# Nanobody replacements at the surface of a glutaredoxin domain protein

The target is a glutaredoxin domain-containing protein from unclassified Candidatus Peregrinibacteria.

Target sequence: MHTCLTMPTFDLYCFPHCVDCEMLKEELRRRKIPFSNHDVSSSAAELTSMKVLTEGIVHFPVLVVDKDTEHIRVAAGLEDAKWLL

Starting nanobody, numbered sequentially rather than by an antibody scheme: QVQLQESGGGLVQPGGSLRLSCAASGLISDDAIMSWYRQAPGKERELVATTFTDFDVRQYADSVKGRFTISRDNAKNTVSLQMNSLKPEDTAVYYCNLYEILTPNSEDYWGQGTQVTVSS

The predicted pose of the binder on its target:
Amino acid sequence: MHTCLTMPTFDLYCFPHCVDCEMLKEELRRRKIPFSNHDVSSSAAELTSMKVLTEGIVHFPVLVVDKDTEHIRVAAGLEDAKWLL
Amino acid sequence: QVQLQESGGGLVQPGGSLRLSCAASGLISDDAIMSWYRQAPGKERELVATTFTDFDVRQYADSVKGRFTISRDNAKNTVSLQMNSLKPEDTAVYYCNLYEILTPNSEDYWGQGTQVTVSS
């Protein structure tokens, strides 16, 4: 029961040195959209969580809007992720 | 300790090709992210191409897509960058980067760089 319920959340799944990931991060920062970064190269749990959300698709970056809600939206790949912005 | 050595740079005419190689020594695992960066005089270092072998992921900067191909030789811990249709704006020092996939204190390793000059 709080004011944050009206603002979308953004969770980004990436790995270090990912070209398209850096491009999406730059776009998010330019739009002043806060996001949580999940590094799949440092955590098997992060990779597994990403694969569940994408139904097994591995295509970076992965952007998740309103994670852990019934209104969740998932995009895999830079162009699809841009559509969610 | 991981050490990286780049080779294959040189002077080439516009439209020419070069193949860069980066040999890693001291590497313990095949589980690494290997990348090529470049830095032109007076500019910031920019990411050119990356490979993440475990997922057969290869990514390229927009400026090099269709012209450059990154590949990895599993037998020699070597990453290569095939550079075709070279342009004067590709002139830079090219650096190899290796990022170990080890938690939690993974580190970047950098080579010394190899010069690529594209000029008539």

All structures and outcomes here are computed predictions, untested in the lab.

## CDR2 and the target's F15

The first candidate makes two replacements in the binder's CDR2, F52E and F55Y, and the predicted effect is strongly negative. In the starting design, F52 rests against the target's F15, while F55 meets the target's L47 and V58. The variant has no reliable placement on the target. Putting a charged glutamate against a phenyl ring is a plausible cause, though the tyrosine also brings a hydroxyl into nonpolar surroundings.

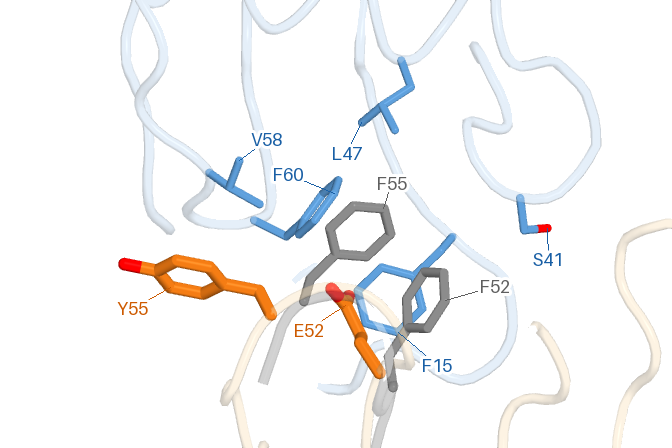
F52E and F55Y are overlaid on the earlier pose near target F15, L47 and V58, with old side chains gray, new ones orange and target residues blue. Each close-up shows one of several predicted models, with close polar atoms joined by dashes; only those that persist from model to model count as bonds in the text.

Pairing T50Q in CDR2 with T103V in CDR3 has a negative predicted effect relative to the start. The binder's T50 touches target F15 and H17 and hydrogen bonds to the H17 backbone, whereas T103 has no consistent partner. The new complex is too uncertain to read, but glutamine may be too long to reproduce threonine's close-range bond.

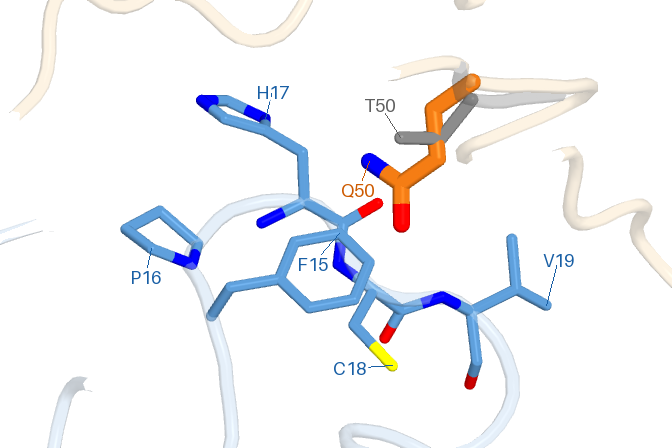
T50Q is superimposed on the earlier pose beside target residues F15 through V19.

## CDR3 beside the target's P16 and S41

With Y99P and I101V, the predicted effect is strongly negative. The binder's Y99 lies against target P16 and H17, and I101 against target S41, but the variant finds no convincing pose. Proline removes the aromatic ring and constrains the backbone, while valine shortens the reach of position 101. Either could contribute.

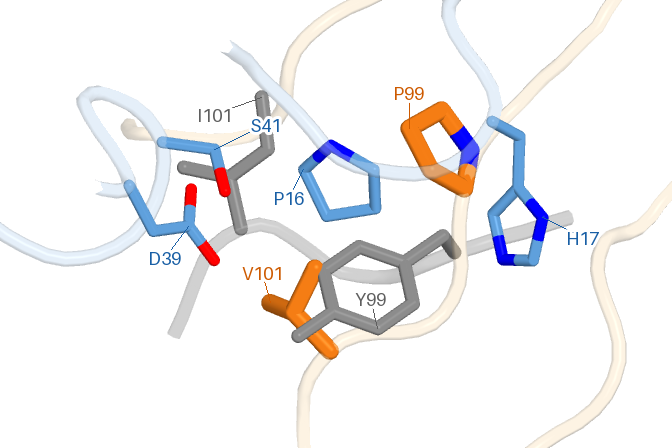
Y99P and I101V appear with target P16, H17, D39 and S41.

## The nonpolar patch around the target's F15 and F60

T50H and F52W come next, again on the starting design, with a large negative predicted effect. Both enlarge binder side chains that touch target F15, and no dependable binding mode emerges. Histidine may lose threonine's bond to the target backbone, or the two larger rings may crowd each other. The pair cannot tell us how either replacement behaves alone.

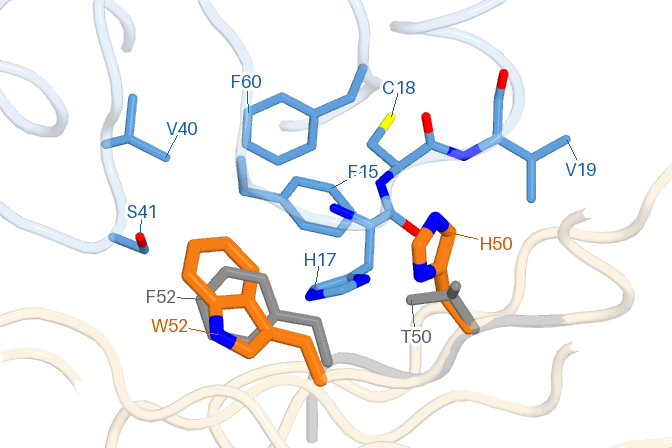
F52W and T50H are laid onto the earlier pose among target F15, H17, V40 and S41.

For V57I alone, in CDR2, the predicted effect is positive. Valine and isoleucine both contact the target's F15 and F60, so the partners stay the same. Isoleucine keeps the branched shape and adds one carbon, which probably fills the space beside those rings more snugly. V57I is carried forward in the best design so far.

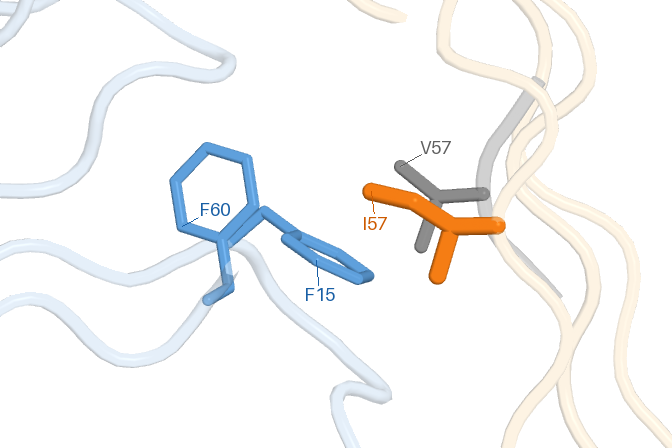
V57I is shown next to target F15 and F60.

## Around the target's H17

Adding I33N in CDR1 and Y99D in CDR3 gives a strongly negative predicted effect. In the best design so far, I33 leans on target F15 and Y99 covers target P16 and H17. The variant cannot be placed with confidence. Both replacements trade packing surface for small polar groups, and any attraction between aspartate and the target histidine seems insufficient to compensate.

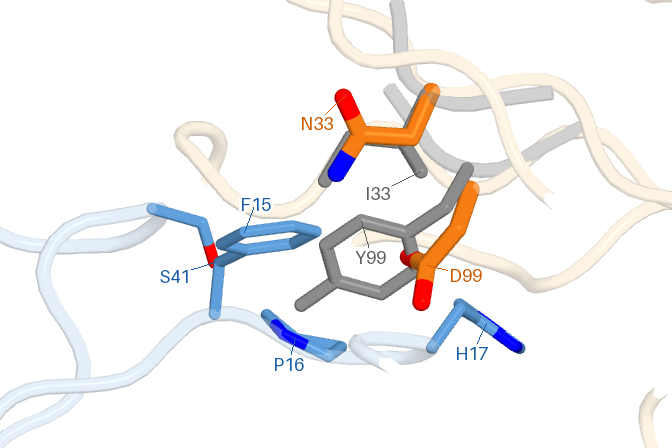
Y99D and I33N are overlaid on the earlier pose with target F15, P16 and H17.

The candidate carrying S35V and N97Q also has a strongly negative predicted effect. The binder's S35, in CDR1, only grazes target H17, while N97, in CDR3, hydrogen bonds to it. There is no trustworthy pose afterward. Both side chains grow, so one reading is that the space around this histidine has little room for extra bulk or a displaced amide.

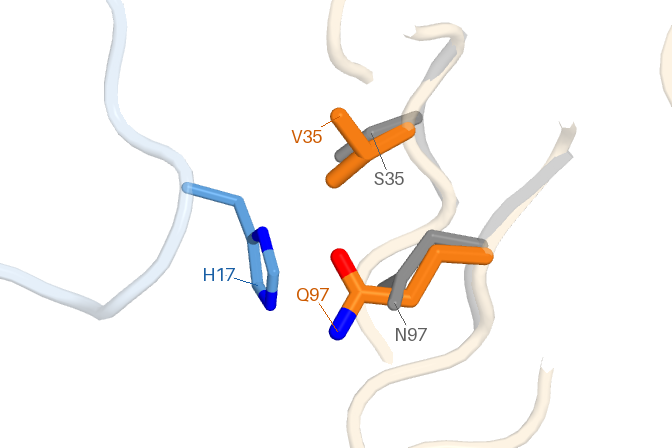
N97Q and S35V are superimposed on the earlier pose around target H17.

S35Y is tried by itself, and the predicted effect is strongly negative. Serine's faint contact with target H17 gives way to a complex with no settled arrangement. Here position 35 is isolated, and the likely problem is that a tyrosine ring does not fit. A residue that contributes little contact can still matter by being small.

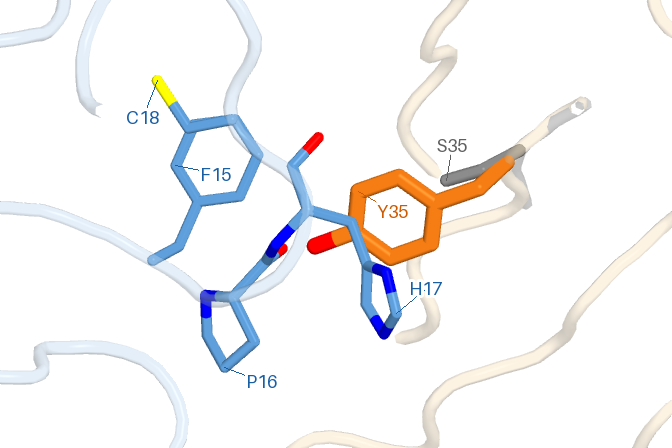
S35Y is laid onto the earlier pose beside target F15, P16, H17 and C18.

Combining I57V with D108N produces a large negative predicted effect. The first undoes the earlier gain against target F15 and F60. The second removes the charge from a CDR3 side chain that hydrogen bonds to target H17. The binder's position becomes uncertain, and since valine was compatible with the starting interface, suspicion falls mainly on D108N.

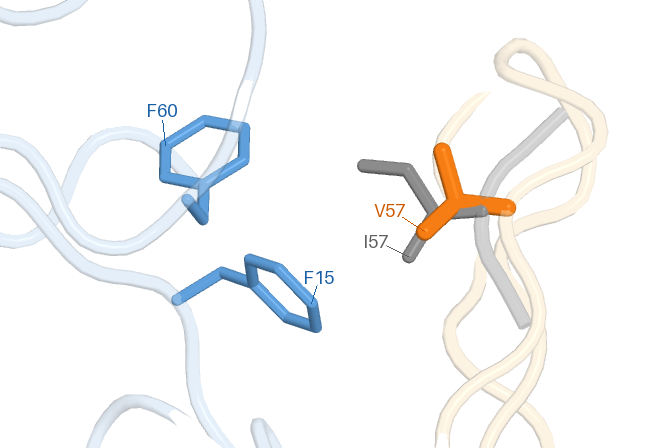
I57V is overlaid on the earlier pose with target F15 and F60.

## Contacts with the target's S41, V19 and D20

The predicted effect of I101S, a single CDR3 replacement, is strongly negative. Isoleucine sits against target S41, and with serine the binder has no well-defined pose. A polar target residue does not necessarily call for a polar partner. Isoleucine's bulk may be needed to cover that surface or to support CDR3 itself.

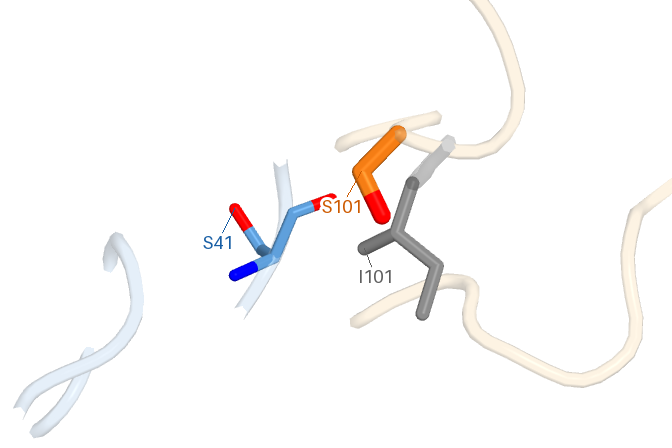
I101S is superimposed on the earlier pose near target S41.

S35L together with Q59W is strongly negative in its predicted effect. The binder's Q59, in CDR2, hydrogen bonds to the backbone of target V19, D20 and F60, and also nestles against V19 and D20. The variant yields no credible complex. Tryptophan cannot both donate and accept hydrogen bonds as the amide does, but leucine also enlarges position 35 beside target H17, so the blame cannot be assigned.

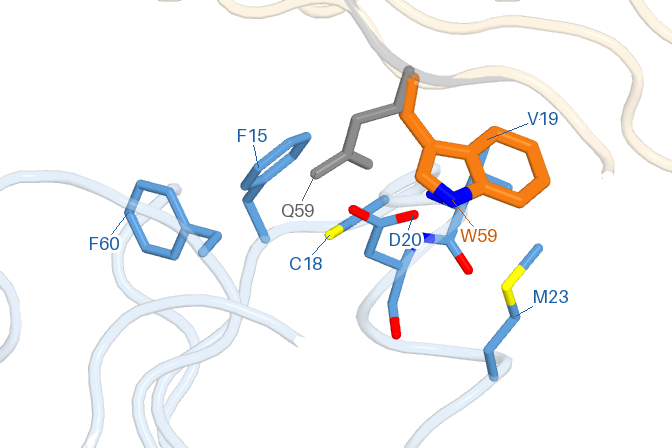
Q59W is laid onto the earlier pose among target V19, D20, M23 and F60.

## CDR2 and CDR3 across the target's loops

When F55L and Y99H are made together, the predicted effect is positive. L55 keeps the contacts with target L47 and V58 and also reaches target F60. H99 lies against target P16 and H17 as tyrosine did, and the binder's unchanged F52 picks up a contact with target S41.

Leucine may follow the nonpolar patch more closely than a flat ring, while histidine preserves a ring at 99 in a smaller form. Neither can take the credit alone, and both join I57 in the best design so far.

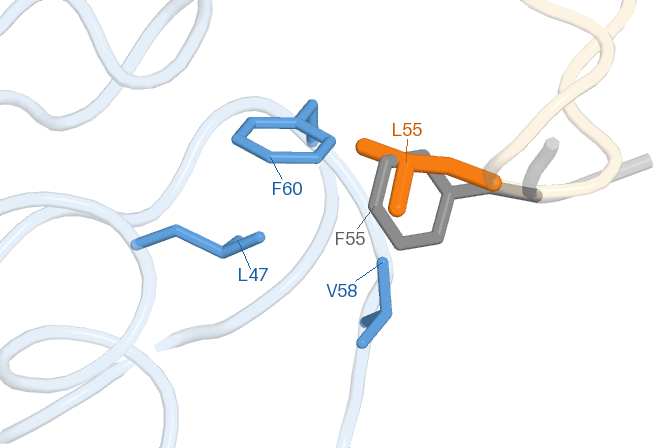
F55L appears with target L47, V58 and F60.

On that background, F52N with S106H has a strongly negative predicted effect. The binder's F52 touches target F15 and S41, whereas S106, in CDR3, only brushes target S42. No reliable pose remains. As with the earlier glutamate, a polar residue at 52 probably gives up useful aromatic packing, although neither is tested alone and the larger side chain at 106 could also interfere.

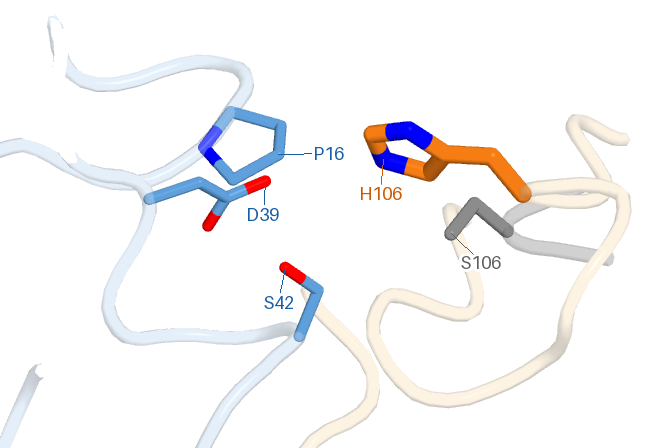
S106H is overlaid on the earlier pose near target P16, D39 and S42.

D108N now comes on its own, and its predicted effect is strongly negative. The binder's aspartate hydrogen bonds to target H17, and the asparagine variant cannot be positioned with any certainty. The two side chains are almost the same size, which points to chemistry. A negatively charged carboxylate is generally a better acceptor for a histidine NH than a neutral amide is.

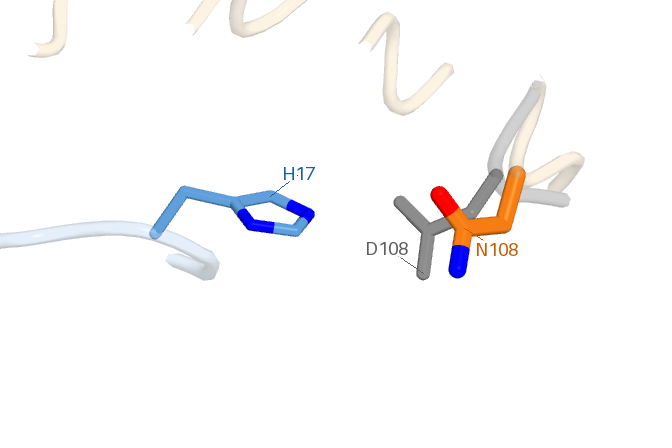
D108N is superimposed on the earlier pose beside target H17.

For L102I plus D108E, the predicted effect is again strongly negative. The binder's L102, in CDR3, forms a backbone-to-backbone hydrogen bond with target S41 and touches target S42 and S43. The variant's contacts are unresolved. Glutamate keeps the charge at 108 but may overshoot target H17, and isoleucine's branching near the backbone could shift the loop.

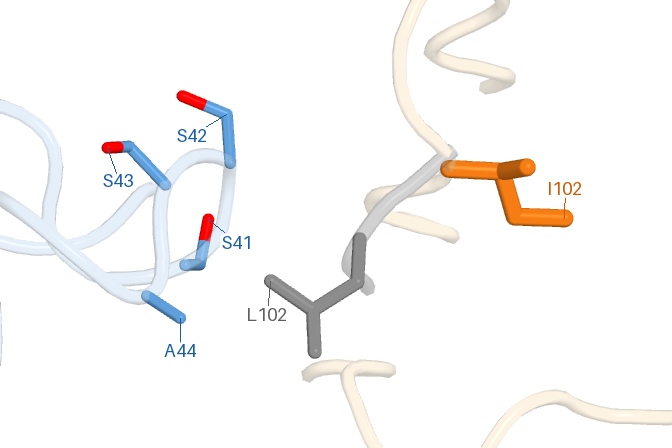
L102I is laid onto the earlier pose alongside target S41, S42, S43 and A44.

L55P and I57V together bring a large negative predicted effect. Between them, the binder's L55 and I57 cover target F15, L47, V58 and F60, and the variant lacks a clear docking position. Valine gives back the carbon that helped earlier, while proline has less reach than leucine and may distort the CDR2 turn.

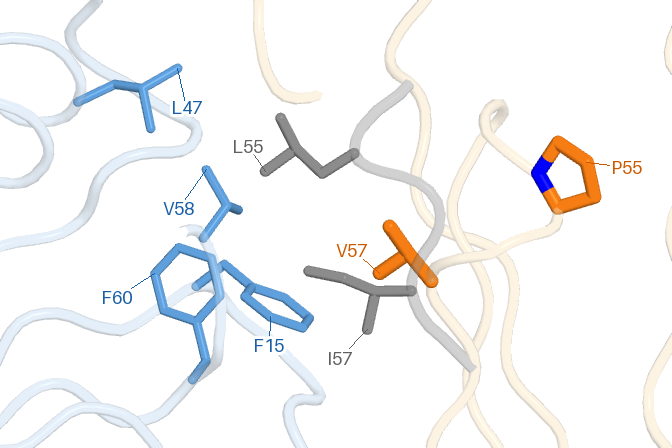
I57V and L55P are overlaid on the earlier pose with target F15, L47, V58 and F60.

A candidate with F52W and P104Y has a positive predicted effect, and both replacements are kept. W52 retains the contacts with target F15 and S41 and extends to target V40. Position 104, in CDR3, makes no lasting target contact as either proline or tyrosine. Elsewhere, the binder's N97 now presses against target H17, while its L102 loses the backbone bond to target S41 and the contacts with S42 and S43.

The broader ring at 52 is a tempting explanation, but Y104 could act indirectly by reshaping CDR3. The result also suggests that the earlier trouble with T50H and F52W came from the histidine or from that particular combination of neighbors.

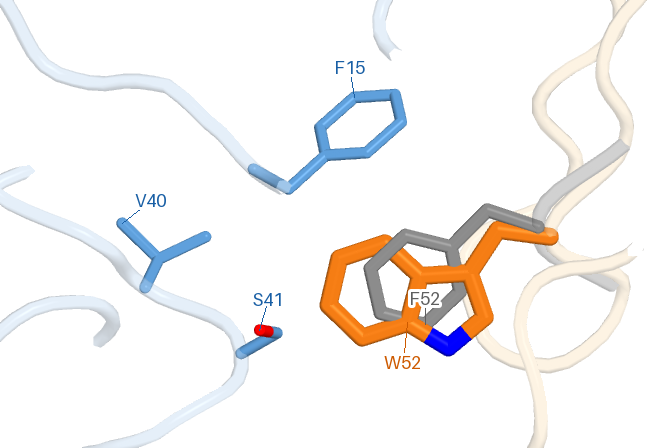
F52W is shown with target F15, V40 and S41.

## The interface as a whole

The best design overall carries F52W, F55L, V57I, Y99H and P104Y, and their combined predicted effect relative to the start is strongly positive.

Final sequence: QVQLQESGGGLVQPGGSLRLSCAASGLISDDAIMSWYRQAPGKERELVATTWTDLDIRQYADSVKGRFTISRDNAKNTVSLQMNSLKPEDTAVYYCNLHEILTYNSEDYWGQGTQVTVSS

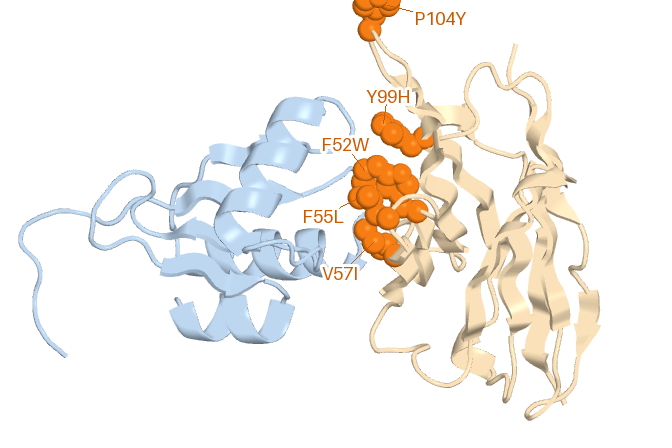
The whole final complex has the target in pale blue and the binder in pale orange, with side chains that differ from the start as orange spheres.

The predictions favor a binder that surrounds the target's H17 with closely fitted partners. In the confidently modelled final complex, the binder's Y37, N97 and D108 hydrogen bond to that histidine, T50 bonds to its backbone, and H99 and framework L47 lie against it. Aspartate at 108 has the most direct support. Nearby, the binder's Q59 supplies an amide for the target backbone at V19, D20 and F60.

Across the target's F15, V40, L47, V58 and F60, the predictions favor well-fitted nonpolar side chains: isoleucine at binder positions 33 and 57, an aromatic ring at 52 and leucine at 55. They also favor keeping a ring at 99 and isoleucine at 101, against target S41.

The clearest things to avoid in the binder, each seen in isolation, are a bulky ring at 35, serine at 101 and a neutral amide at 108. Larger residues at 50, polar ones at 33 or 52, proline at 55 or 99, aspartate at 99, tryptophan at 59 and longer side chains at 97 or 108 also look unfavorable, though that evidence comes only from paired replacements.